Side-chain swaps in a minibinder against an integron-associated effector binding protein

The surface covered by the binder was built mainly from two helical stretches of the target, with a few strand and loop residues alongside. It offered tryptophans, tyrosines and aliphatic side chains, interspersed with polar and charged groups. The target was an integron-associated effector binding protein domain-containing protein from Bacillaceae, and the sequence used may represent one domain of it.

Target sequence: MVIQGNKVRTNNNNSDVFANQWGEFLKQHTVEEDIFAVYTNYDSDYTGNFDFIIGTENSTGKSSVTIPKGKYFVWKVEKNDPHSVGMAWKEIWHSDVPRTYQTDFEWYKTDGTISIYLSVSSQD

Starting binder, a three-helix minibinder of 75 residues: SEYEAAQEALFQKIMASIRALIRLRRYIRENPGEAEALKKKLFDMIDELTPLVKEYSRRNGDPPAASFLAILLLQ

In silico complex, binder last:
Amino acid sequence: MVIQGNKVRTNNNNSDVFANQWGEFLKQHTVEEDIFAVYTNYDSDYTGNFDFIIGTENSTGKSSVTIPKGKYFVWKVEKNDPHSVGMAWKEIWHSDVPRTYQTDFEWYKTDGTISIYLSVSSQD
Amino acid sequence: SEYEAAQEALFQKIMASIRALIRLRRYIRENPGEAEALKKKLFDMIDELTPLVKEYSRRNGDPPAASFLAILLLQ
Repeated sequence: MVIQGNKVRTNNNNSDVFANQWGEFLKQHTVEEDIFAVYTNYDSDYTGNFDFIIGTENSTGKSSVTIPKGKYFVWKVEKNDPHSVGMAWKEIWHSDVPRTYQTDFEWYKTDGTISIYLSVSSQD
Repeated sequence: SEYEAAQEALFQKIMASIRALIRLRRYIRENPGEAEALKKKLFDMIDELTPLVKEYSRRNGDPPAASFLAILLLQ
């Protein structure tokens, strides 16, 4: 699945970048469709640098990323409350989910549901 | 504590701004002939909200908290 948008290199200690990217996306996005916030090309784990892109399957941007096929742990955000997504990430960072740090994404569906997909290894 | 009260006040200010943006987006959707005239107002409100979200995220150590802005797309 290919996501079109504007990609930036950042890390979790640089919260200004996230706010800027969301603000610009909201200015440009005028139709109701599923939205993906994608975290990929990790240098290491959640403490390191990565690429961040907000986009849709149907938008055109300066950049694109591919959400690869693979195994994902799905972390459901229980409330459609803006604070809940941030709290979910804090819980994920302190969890025992066996993350591979390949590609992770937030999926904002048009029905109002929010889920976080965390790449994990395919294990038998 | 004063820290907790300040954080709650900032959060409530952010939520008030988000509610105002939701109302404006709904109004524009219901009044498409005014969409272009109201575009600057919409952008200005997003620009005013952005630094508040940055401050909240910084104080809470919550980098994905910028997702506050995504709630507009769910309304």

Every structure and outcome described here was computed rather than measured. In the starting model, the binder's second helix ran along target A19, G23 and K27, the following loop lay against target W89 and W93, and the third helix covered target W22, L26 and P82. Each design was made from the best so far, called the incumbent, and compared with it.

Carrying D62→Y, the binder was predicted to bind about as well as the starting design. The loop aspartate had rested against target G86 and K90, and tyrosine kept those neighbours while reaching target H83 and M87. Covering more surface brought no clear benefit, and the swap was not kept.

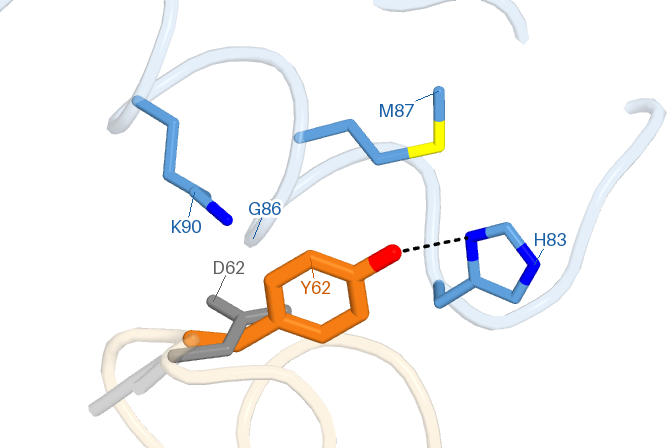
D62→Y is shown with the old side chain in gray, the new one in orange, and target H83, G86, M87 and K90 in blue. The close-ups each come from a single predicted structure, whose polar contacts are dashed; the description keeps to bonds found in a majority of the models.

The D47→Y/P64→M/L73→V variant showed greatly reduced predicted binding. In the incumbent, binder D47 formed a salt bridge with target K27, binder P64 lay on target W89 and W93, and binder L73 met target F25, L26 and I35. The variant could not be placed reliably on the target, so no new contacts could explain the loss or assign it to one swap.

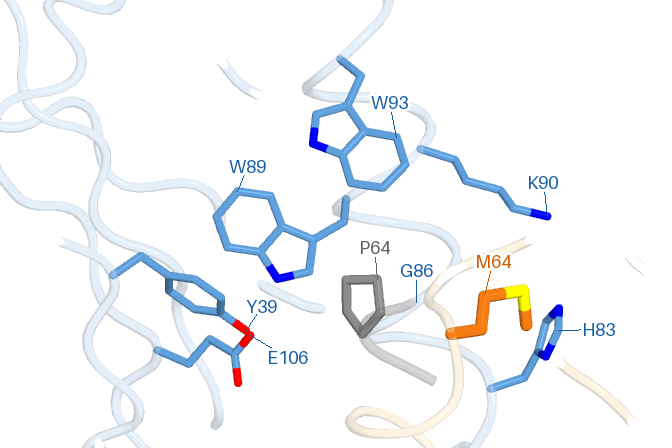
P64→M is shown with target Y39, G86, W89 and W93.

The binder with P64→H was predicted to outbind the incumbent by a wide margin. Where the loop proline had touched target W89 and W93, histidine hydrogen-bonded to target N12 and Y39 and nestled among target F18, Y39, V85, G86 and W89. Its flat ring with polar nitrogens probably suited an aromatic pocket that also offered hydrogen-bond partners. This design became the incumbent.

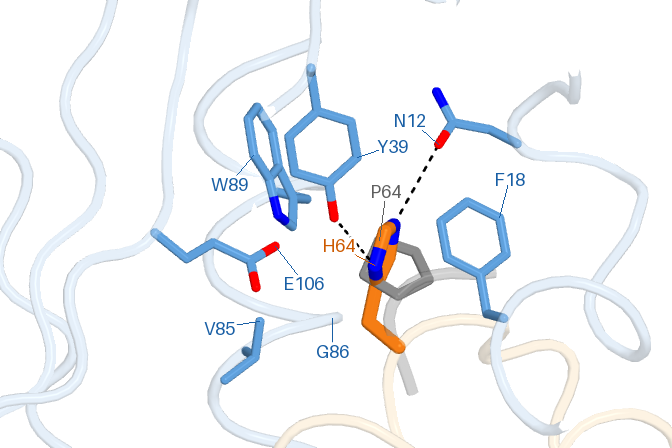
P64→H is shown among target N12, F18, Y39, V85, G86 and W89.

Introducing I71→V into the binder decreased its predicted affinity. The isoleucine in the third helix had lain against target W22 and Y108, whereas valine only grazed target N80. Valine is just one carbon smaller, but that reach seemed to matter for meeting the aromatic rings, and isoleucine stayed.

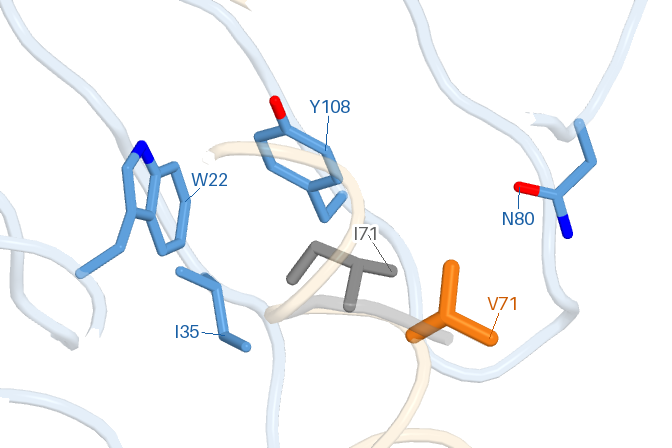
I71→V is shown with target W22, I35, N80 and Y108.

Carrying A66→I, the binder was predicted to bind worse than the incumbent. Both side chains touched target A19 and W22 from near the start of the third helix, so the added bulk found no new partner. A branched residue may have fitted poorly where the helix came close to the target.

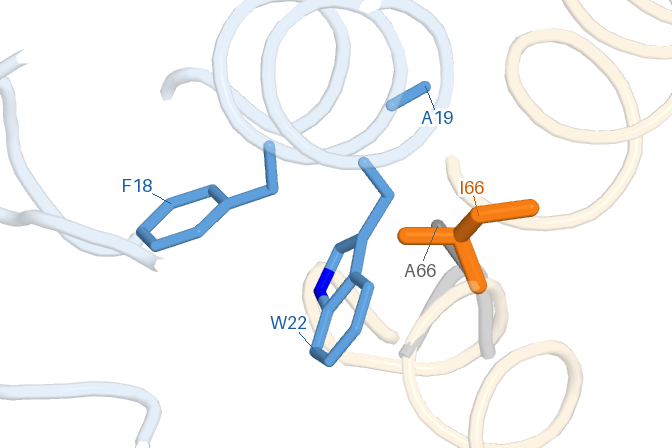
A66→I is shown beside target F18, A19 and W22.

The I46→Q variant showed sharply reduced binding in the prediction. Isoleucine in the second helix had covered target G23, L26 and K27. Glutamine kept only target L26, though it added a hydrogen bond to that residue's backbone. The bond was apparently a poor trade for a nonpolar side chain spread across this patch.

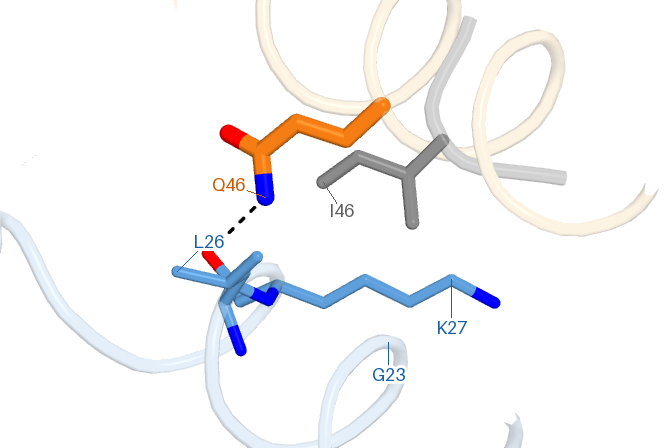
I46→Q is shown with target G23, L26 and K27.

The binder with F43→D/P63→Q/I71→V was predicted to underperform the incumbent. Binder position 43 still touched target K27. In the loop, glutamine gave up proline's contact with target F18 and hydrogen-bonded to the backbone of target N12, while valine again lost target W22 and Y108. Since I71→V had been unfavorable alone, it may have been enough to explain the result.

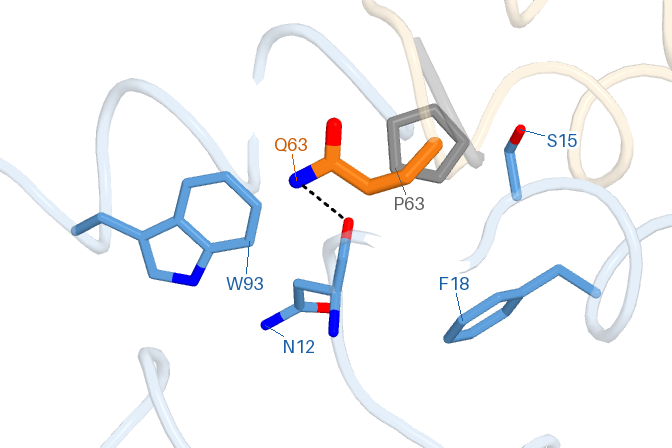
P63→Q is shown with target N12, S15, F18 and W93.

Introducing D62→Q lowered the binder's computed affinity. In this incumbent the aspartate hydrogen-bonded to target H83, whereas glutamine simply lay against target G86. Losing the bond or the charge may have contributed, although uncharged tyrosine had been tolerated here in the starting design, so the effect probably depended on its surroundings.

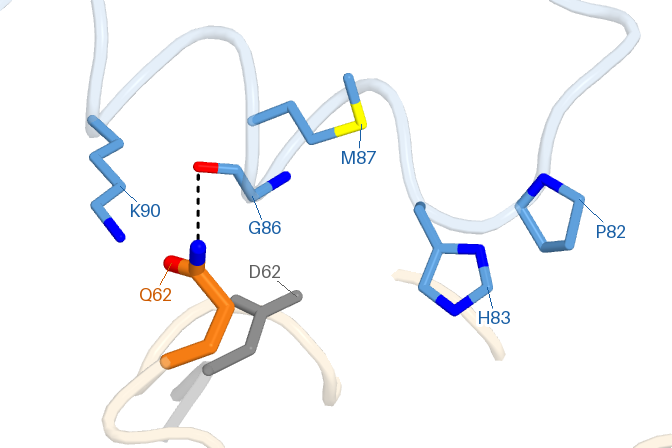
D62→Q is shown near target H83, G86 and K90.

Carrying T50→M/S57→N/A70→F, the binder was expected to bind worse than the incumbent. In the second helix, methionine met target G23 where threonine had met target A19, and asparagine found no lasting partner. In the third helix, phenylalanine failed to keep alanine's contacts with target W22 and L26. The cost could not be divided among the swaps, and none was kept.

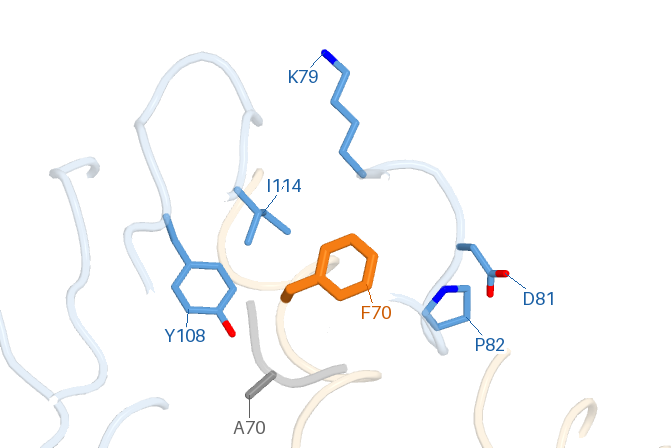
A70→F is shown with target K79, D81, P82, Y108 and I114, with the old binder laid onto the new pose.

The A70→M variant showed improved predicted binding. Methionine lay on target W22 and L26, just as alanine had, while nearby binder S67 gained a hydrogen bond to target W22. A long, flexible, nonpolar side chain probably filled the space over these residues more completely than a methyl group. This design, carrying H64 and M70, became the incumbent.

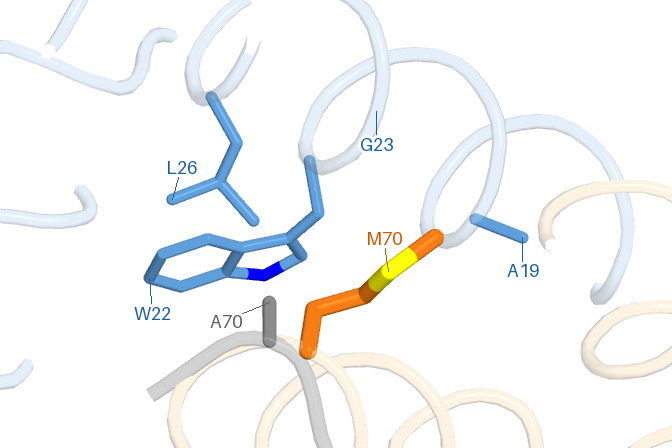
A70→M is shown with target A19, W22, G23 and L26.

The binder with V53→N/H64→L/A65→K fell far below the incumbent in predicted binding. Binder position 53 remained at the fringe of target A19, but leucine lost histidine's hydrogen bonds to target N12 and Y39 and only brushed target F18. The binder shifted, and its new lysine moved in among target N12, F18, Y39, W89 and W93. A charged, flexible chain was plausibly a poor substitute for the ring, though no swap was isolated.

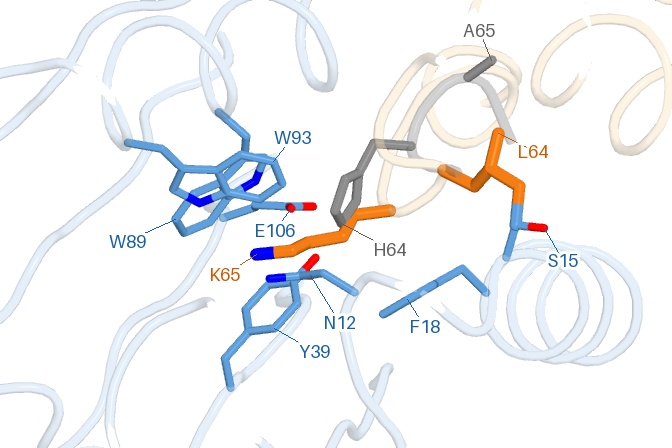
H64→L/A65→K is shown with target N12, F18, Y39, W89 and W93.

Introducing F68→G left the binder's predicted affinity about unchanged. Phenylalanine in the third helix had touched target K79, D81, P82, S84 and V85, while glycine only skimmed target P82 and V85. The ring's broad footprint apparently contributed little, or its loss was offset in the loop, where binder P63 gained target N12 and binder H64 gained target W93. The incumbent stood.

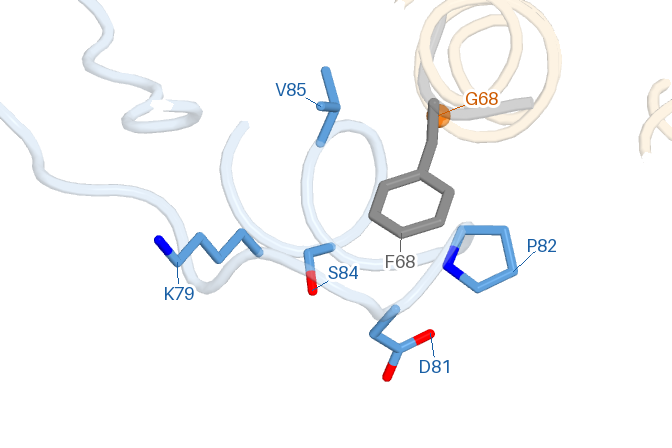
F68→G is shown with target K79, D81, P82, S84 and V85.

Carrying H64→N, the binder was modelled as binding worse than the incumbent. Asparagine can often mimic histidine's hydrogen bonding, but here it lost the bonds to target N12 and Y39 and made only glancing contact with target N12, S15 and W93. Polarity without the ring's size and reach seemed insufficient for this pocket.

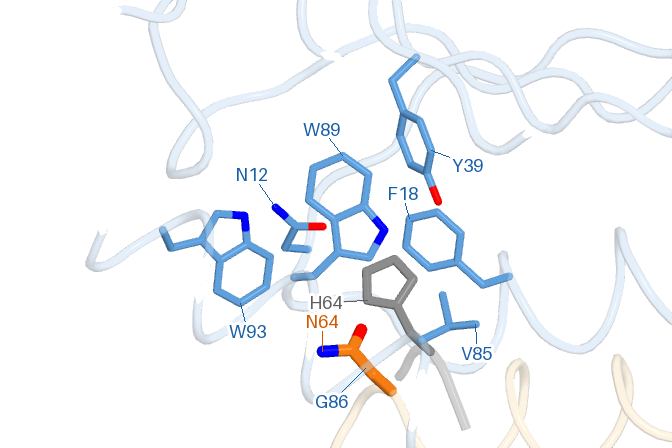
H64→N is shown among target N12, F18, Y39, W89 and W93.

The F43→L/D62→E/F68→G variant showed essentially unchanged predicted binding. Leucine preserved the contact with target K27, glutamate exchanged aspartate's hydrogen bond to target H83 for a salt bridge with target K90, and glycine again gave up most of the patch around target P82. These swaps may have been individually mild or may have offset one another, and the incumbent was retained.

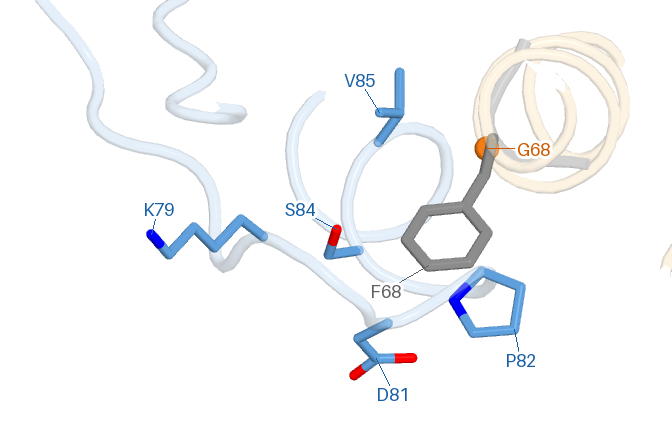
F68→G is shown beside target K79, D81, P82, S84 and V85.

The binder with F68→G/L72→Q/L73→V was predicted to outbind the incumbent. All three swaps lay in the third helix. Glycine shed the ring's contacts as before, glutamine just reached target P82 where leucine had lacked a steady partner, and valine kept the contact with target L26. These contacts did not explain the gain. Because F68→G alone had been neutral, the benefit presumably needed one or both of its companions. All three were carried forward in the new incumbent.

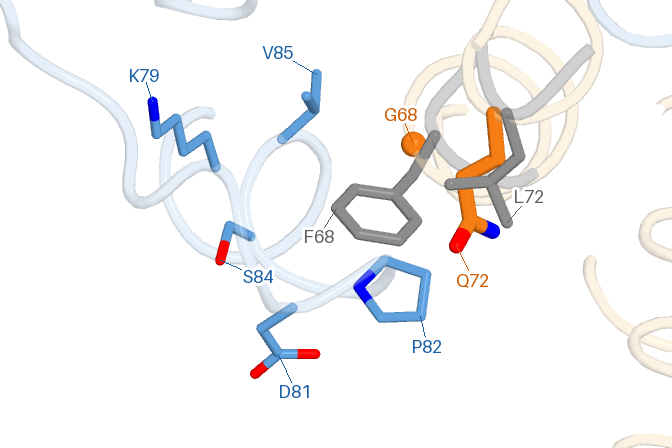
F68→G/L72→Q is shown with target K79, D81, P82, S84 and V85.

Introducing T50→W greatly decreased the binder's predicted affinity. Threonine in the second helix had sat against target A19, whereas tryptophan made only faint contact with target A19, N20 and G23. The large, rigid ring probably could not settle between closely spaced helices.

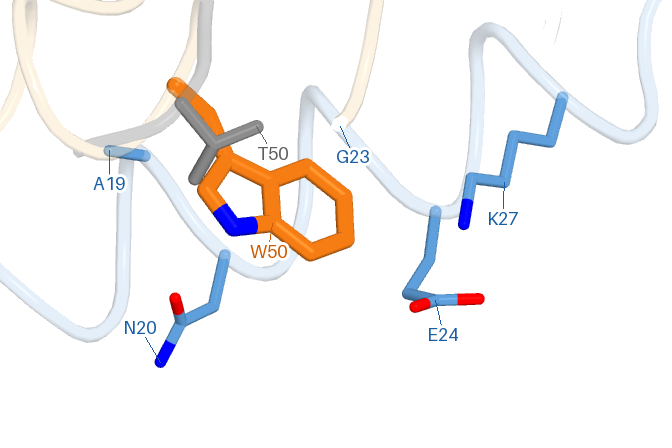
T50→W is shown with target A19, N20, G23, E24 and K27.

Carrying I46→Q/H64→Y/I71→W, the binder was predicted to bind worse than the incumbent. This time glutamine retained target G23, L26 and K27. Tyrosine occupied histidine's pocket and kept the hydrogen bond to target N12, but not the one to target Y39. Tryptophan held target W22 and Y108 and extended to target G112 and I114. Since I46→Q had been very costly alone in an earlier incumbent, neither aromatic swap could be judged from this result.

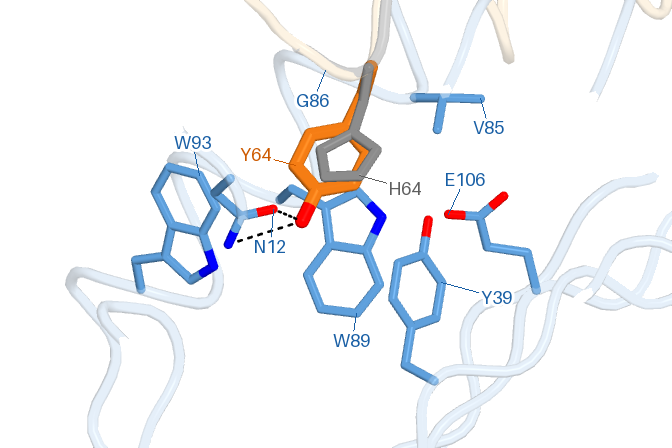
H64→Y is shown among target N12, Y39, V85, G86, W89 and W93.

The A66→Y variant showed much weaker predicted binding. Alanine had touched target A19, and tyrosine added target W22 and G23, but binder M70 lost its own contact with target A19. Together with the isoleucine result, this suggested that bulk at binder position 66 disturbed the seating of the third helix.

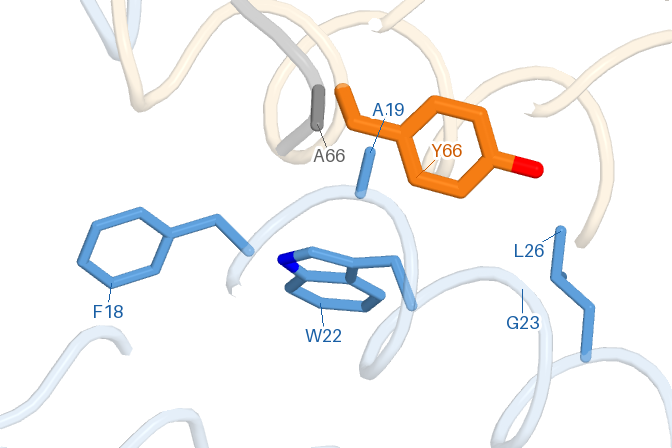
A66→Y is shown with target F18, A19, W22, G23 and L26.

The best design overall carried P64→H/F68→G/A70→M/L72→Q/L73→V. It was predicted to bind far better than the start, and its interface was modelled with confidence.

Final sequence: SEYEAAQEALFQKIMASIRALIRLRRYIRENPGEAEALKKKLFDMIDELTPLVKEYSRRNGDPHAASGLMIQVLQ

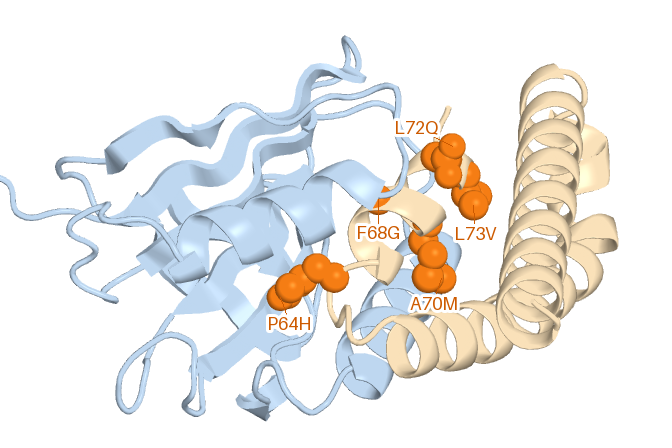
The whole final complex is shown with the target in pale blue, the binder in pale orange, and the side chains that differ from the start as orange spheres.

The predictions favored, above all, histidine at binder position 64, where a polar ring could hydrogen-bond to target N12 and Y39 while lying against target F18, W89 and W93. Proline and asparagine did less well, and methionine, leucine and tyrosine appeared only in unfavorable combinations. The predictions also favored nonpolar side chains of sufficient reach: binder M70 over target W22 and L26, binder I71 against target W22 and Y108, and binder I46 across target G23, L26 and K27.

Near target A19, the models preferred the binder's compact A66 and T50. Binder position 68 needed no aromatic ring, and glycine there did best alongside binder Q72 and V73, while no swap at binder position 62 brought a gain. The changes to avoid, by these predictions, were bulk at binder positions 50 and 66, polar glutamine at 46, shortening to valine at 71, and giving up the hydrogen-bonding ring at 64.